The target, a CipC-like antibiotic response protein: MGLFGFDDAREARNEVYNGQPHESKVSHELLGAGAAFAAVHEFEKKQRAEGKTVNHAFAKEALAALAGAEVDKLIETKGLDFVDREKAKHHARENANHLYDQQYSGRDNFNPNEHEQPNY

The starting 65-residue minibinder: SPVEEARKENVLVLLGWLNDHQQVAKGEITKEQAKARGMALVKGSKQRKVTMTLYRIFVKYLKML

The site was mostly helical, with a hydrophobic middle (target Phe43, Phe58, Ala62, Leu66) bordered by charges (target Glu42, Lys46, Glu61, Glu70). The binder covered it with helices 1 and 3. All structures and binding effects here come from computation, not measurement. Each mutant was built from the baseline, meaning the best binder so far.

Following Lys8→Glu + Leu12→Asp in helix 1, predicted binding improved greatly, and this became the baseline. Leu12 had rested against target Lys46, whereas Asp12 formed a salt bridge with it. Glu8 also reached that lysine, though it sat near the like-charged target Glu42. Pairing the lysine with acid probably helped, but this mutant alone could not separate the changes.

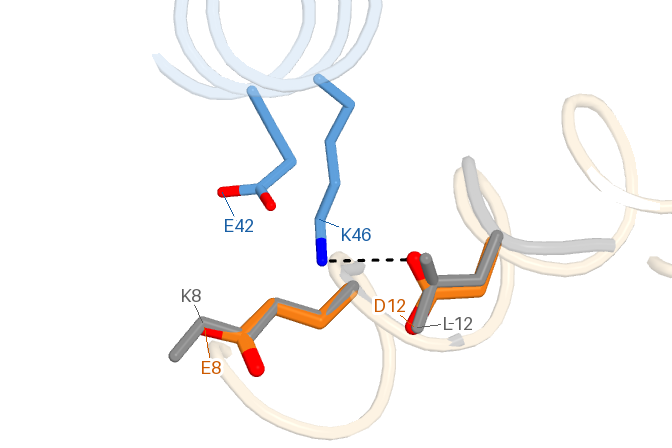
Lys8→Glu + Leu12→Asp beside target Glu42 and Lys46, with old side chains gray, new ones orange and target residues blue. Dashes in these pictures mark polar contacts in a single prediction; the description keeps to bonds found in a majority of the models.

The Leu15→Ile + Gln22→His mutant was modelled as neither stronger nor weaker, so the baseline stayed. Both helix 1 positions kept their partners: target Lys46, Gln47 and Glu50 for residue 15, and target Lys52 for residue 22.

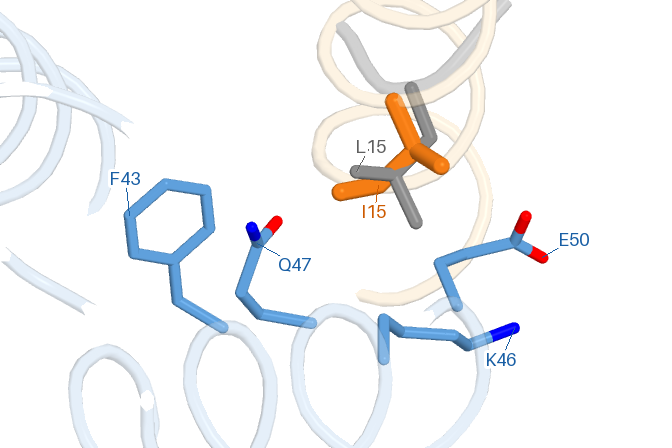
Leu15→Ile beside target Phe43, Lys46, Gln47 and Glu50.

The computed effect of Leu15→Phe + Lys49→Glu was improved engagement, and both were carried forward. Phe15 kept the leucine's contacts and added target Phe43 and Lys52. Position 49, in helix 3, had no lasting target contact before or after, but that was not enough to credit the ring with the gain.

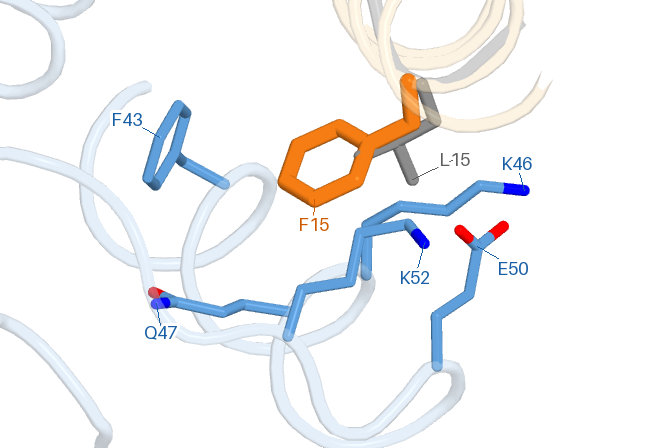
Leu15→Phe among target Phe43, Lys46, Gln47, Glu50 and Lys52.

After Ile57→Pro, the complex showed impaired predicted binding, and the change was dropped. Ile57 had lain against target Phe58 and Glu61, while proline touched only the former. Proline also lacks a backbone NH, so it may have disturbed helix 3.

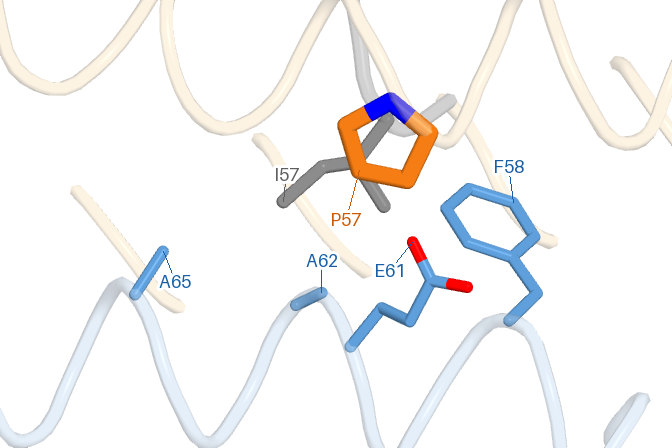
Ile57→Pro near target Phe58 and Glu61.

The Val3→Lys + Leu14→Gln mutant was predicted to be much weaker than the baseline. In helix 1, Val3 had touched target Lys73, Leu74 and Thr77, and Leu14 had met target Phe43 and Phe58. The mutant could not be placed reliably. A polar amide between aromatic rings was a plausible cost, as was a positive charge beside target Lys73.

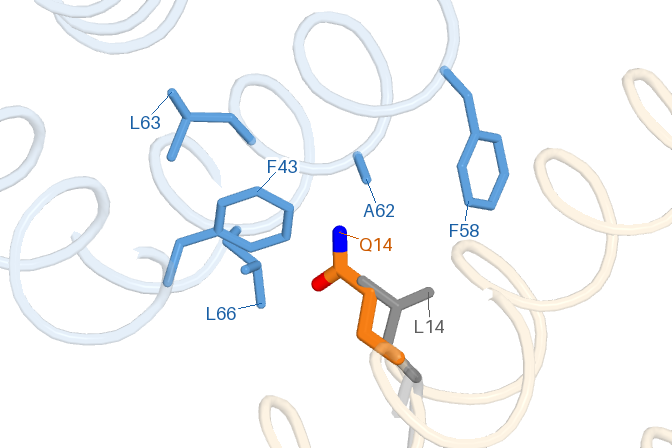
Leu14→Gln among target Phe43, Phe58, Ala62, Leu63 and Leu66.

With Glu8→Lys, computed engagement was comparable to the baseline, which kept Glu8. Lysine removed the like-charge pairing with target Glu42 but only grazed that residue. Since this reversal mattered so little, Asp12 probably supplied most of the first mutant's gain.

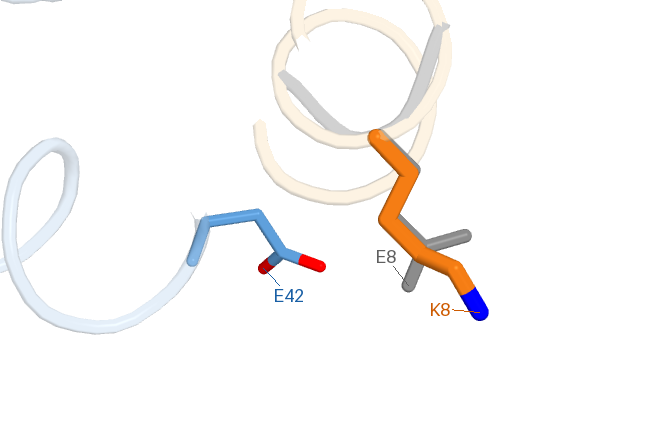
Glu8→Lys next to target Glu42.

Following Phe15→Lys + Thr53→Asn, predicted binding fell sharply, and no dependable bound arrangement emerged. Phe15 had covered a patch including target Phe43, Lys46 and Lys52, where another positive charge may have been unwelcome. Binder Thr53, in helix 3, had only brushed target Ala65, but its replacement could also have contributed.

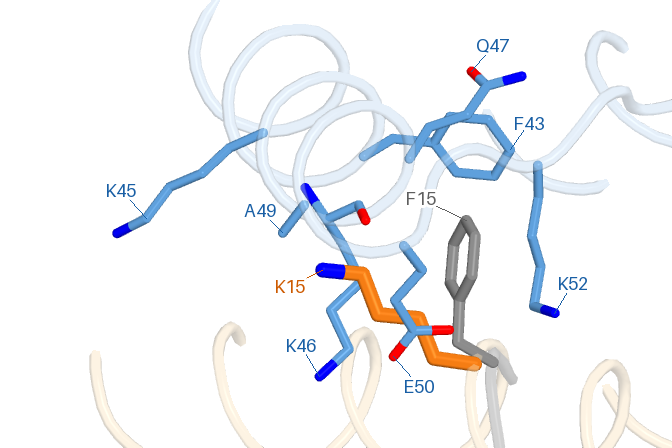
Phe15→Lys, laid onto the earlier design's pose, near target Phe43, Lys46, Glu50 and Lys52.

The Arg7→Thr + Leu54→Gln mutant was modelled as a far weaker binder, with its position on the target uncertain. Arg7 in helix 1 had lain along target Ala38 and Glu42 and formed a salt bridge with target Glu70, which short, neutral threonine cannot do. Leu54 in helix 3 had made a hydrophobic contact with target Leu66. Either loss could have been responsible.

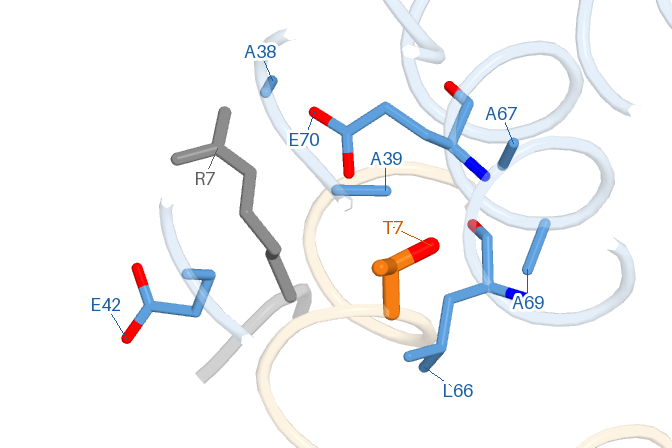
Arg7→Thr, laid onto the earlier design's pose, near target Ala38, Glu42 and Glu70.

Ile57→Leu reduced computed engagement relative to the baseline. Leucine still touched target Glu61 but lost target Phe58, and binder Lys60 stopped packing against that glutamate. As leucine and isoleucine are isomers, shape apparently mattered here beyond hydrophobicity.

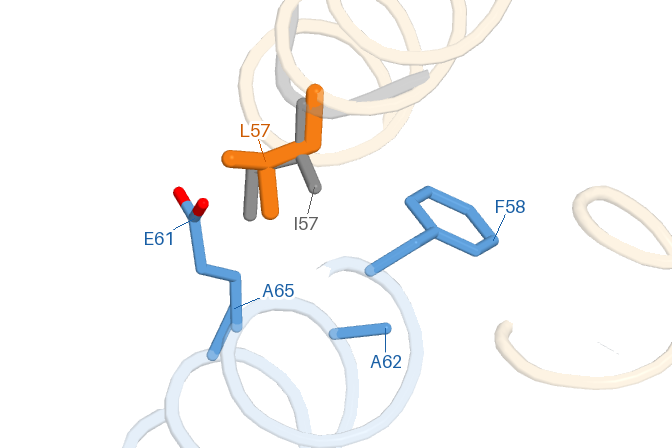
Ile57→Leu near target Phe58, Glu61, Ala62 and Ala65.

After Glu8→Lys + Phe15→Trp, predicted binding was essentially unchanged, and neither was kept. Lys8 again skimmed target Glu42. Trp15 retained the phenylalanine's partners and added a hydrogen bond to the backbone of target Gly51, with no evident benefit.

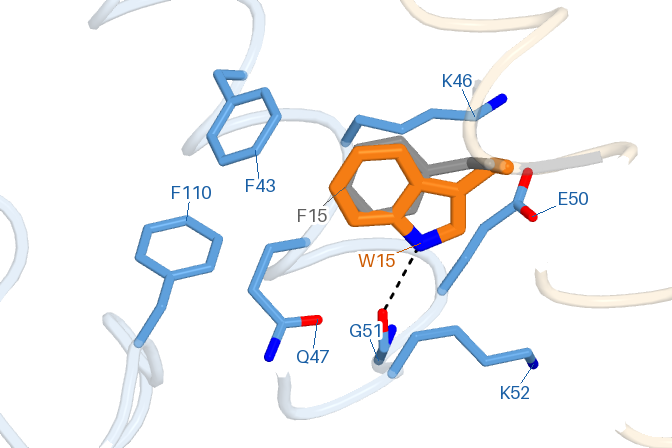
Phe15→Trp beside target Phe43, Lys46, Gln47, Glu50, Gly51 and Lys52.

The Phe15→Gln + Leu54→Pro mutant was expected to bind far more weakly than the baseline. Gln15 hydrogen-bonded to target Gln47 and touched target Glu50, but gave up target Phe43, Lys46 and Lys52. Pro54 met target Ala65 instead of Leu66. Lost hydrophobic packing and a proline within helix 3 were both likely costs.

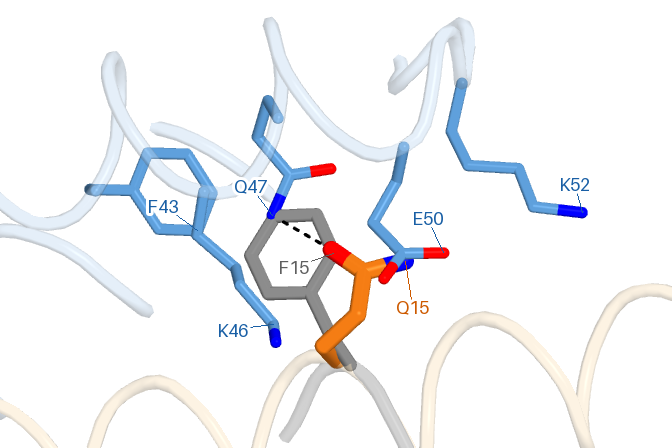
Phe15→Gln beside target Phe43, Lys46, Gln47, Glu50 and Lys52.

Asn19→Asp + Lys63→Glu left computed engagement about the same, and the baseline stood. In helix 1, position 19 traded hydrogen bonds to target Glu50 and Lys52 for a salt bridge with that lysine, perhaps an even exchange. Position 63, in helix 3, had no persistent target partner either way.

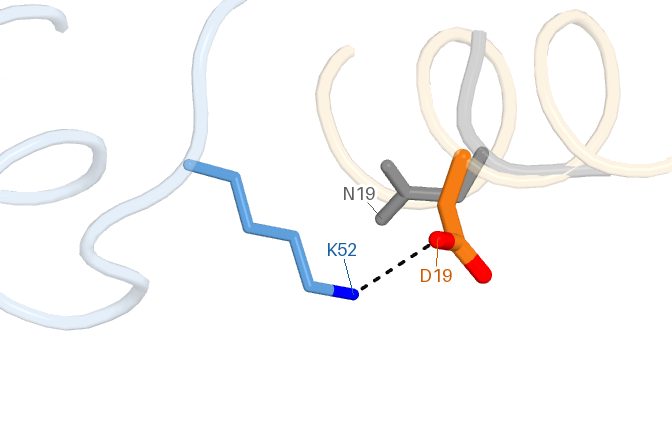
Asn19→Asp beside target Lys52, with the old binder laid onto the new pose.

Following Phe15→Leu, predicted binding improved, giving a new baseline. Leucine kept only target Phe43 and Lys46, but binder Glu8 and Asp12 now packed against that lysine, so the smaller residue may have let its neighbors settle closer. This design differed from the first mutant only by Lys49→Glu, which pointed to Glu49 as the source of the earlier paired gain. Direct contacts did not explain that benefit.

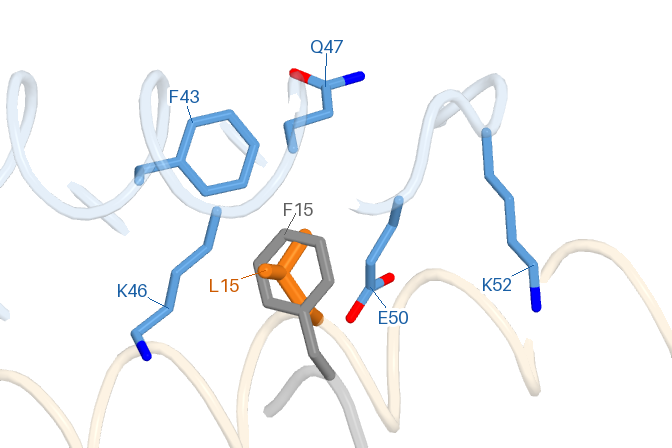
Phe15→Leu among target Phe43, Lys46, Gln47, Glu50 and Lys52.

The Tyr61→Phe mutant was modelled as much the weaker binder. This helix 3 ring still lay against target Ala57, Phe58 and Glu61, but its hydrogen bonds to target Glu61 and the backbone of target Ala57 vanished. Helix 1 contacts shifted too, with binder Leu14 losing target Leu63 and binder Leu18 losing target Phe43 and Ala59. The hydroxyl probably helped hold the whole binder in register.

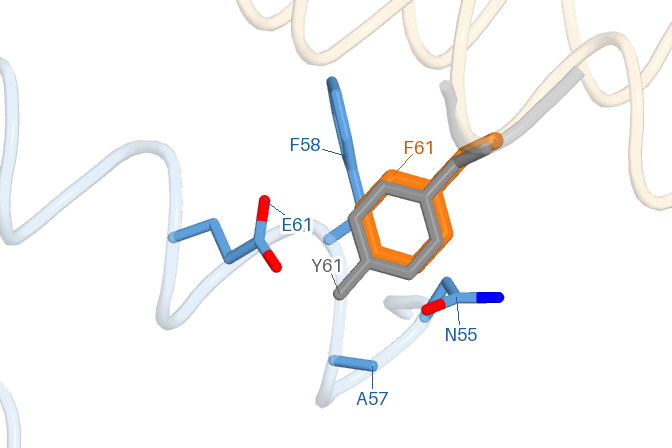
Tyr61→Phe near target Asn55, Ala57, Phe58 and Glu61.

The computed effect of Leu14→Ile + Phe58→Leu was reduced engagement. Ile14 gained target Leu66 but lost target Phe58 and Leu63. Binder Leu58 hardly reached target Phe58, against which the old ring had packed, and binder Tyr61 lost its bond to the target backbone. Both changes thinned the cover over that target ring, a plausible reason for the decline.

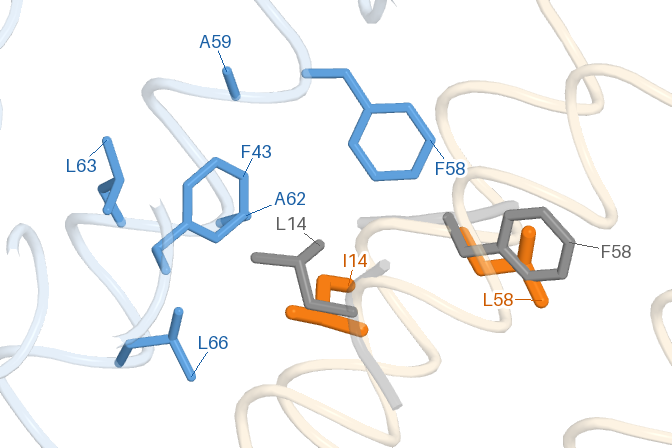
Leu14→Ile + Phe58→Leu among target Phe43, Phe58, Ala62, Leu63 and Leu66.

Following Leu15→Lys + Leu54→Tyr, predicted binding dropped steeply, and the binder found no well-defined seat. Leu15 had touched target Phe43 and Lys46, a setting that likely disfavored a positive charge. Leu54 had fitted against target Ala62 and Leu66, where tyrosine may have been too bulky. The two effects could not be told apart.

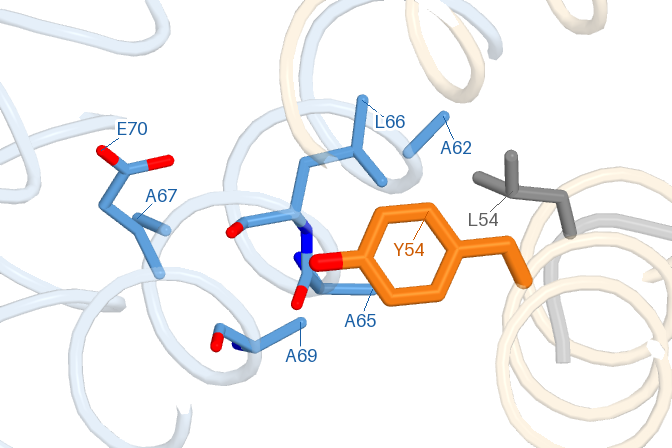
Leu54→Tyr, laid onto the earlier design's pose, near target Ala62, Ala65, Leu66 and Ala69.

The Leu18→Ser + Val50→Leu mutant was modelled as weaker than the baseline. Ser18, in helix 1, hydrogen-bonded to the backbone of target Asn55 but let go of target Phe43 and Ala59. Leu50, in helix 3, kept target Ala69 and added target Leu66. Binder Tyr61 again lost its bond to the target backbone, and the losses seemingly outweighed the gains.

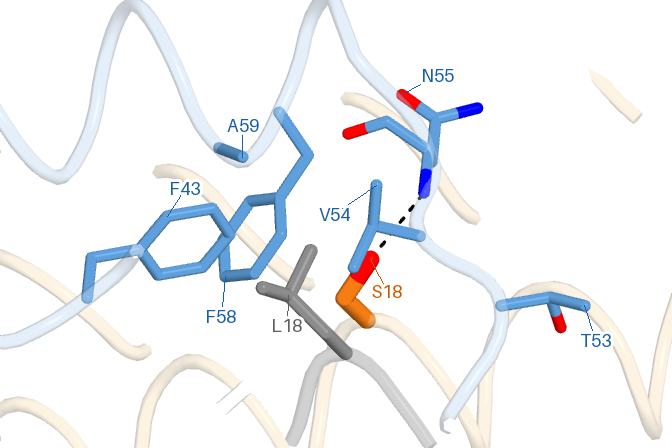
Leu18→Ser near target Phe43, Val54, Asn55, Phe58 and Ala59.

Thr53→Ala greatly reduced computed engagement relative to the baseline. Losing a glancing contact with target Ala65 hardly explained so large a drop. However, binder Leu14 and Leu18 lost the same partners as with Tyr61→Phe, suggesting that threonine influenced how the binder was seated.

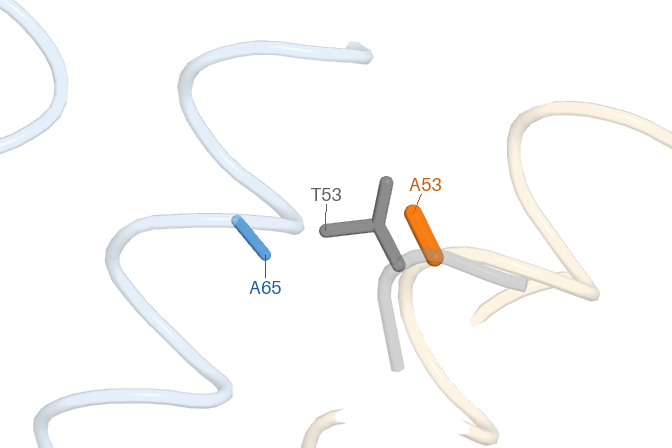
Thr53→Ala next to target Ala65.

The best design overall carried Lys8→Glu + Leu12→Asp + Lys49→Glu and was predicted to bind far better than the start, through a confidently modelled interface. Its sequence: SPVEEAREENVDVLLGWLNDHQQVAKGEITKEQAKARGMALVKGSKQREVTMTLYRIFVKYLKML

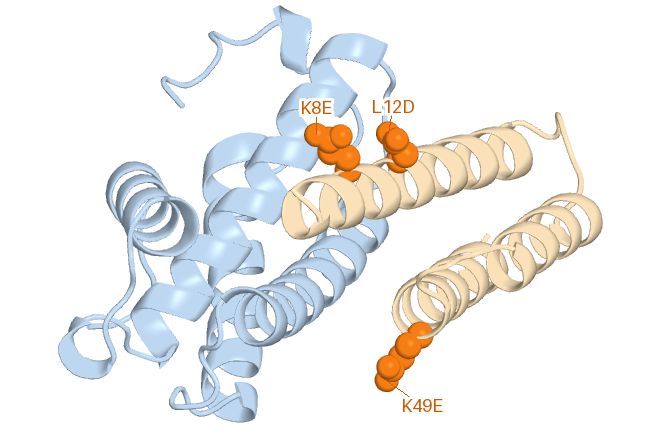
The whole final complex, with the target pale blue, the binder pale orange and the side chains that differ from the start as orange spheres.

Against this target, the predictions favored a closely fitted hydrophobic center. Binder Leu14, Leu15 and Leu18 surrounded target Phe43, binder Ile57 and Phe58 covered target Phe58, and binder Leu54 met target Ala62 and Leu66. Around that center they favored matched polar partners: binder Asp12 for target Lys46, probably binder Arg7 for target Glu70, and the hydroxyl of binder Tyr61 for target Glu61 and the Ala57 backbone. Binder Thr53 and apparently Glu49 were also preferred, despite little or no direct contact.

Binder position 8 accepted either charge, and position 15 took several hydrophobic residues, with leucine ahead of phenylalanine. The predictions went against losing the hydroxyl-bearing side chains at 53 and 61, reshaping Ile57 or putting proline in helix 3. They also disfavored every mutant with a polar or charged residue at binder position 14, 15, 18 or 54, though each of those carried a second change.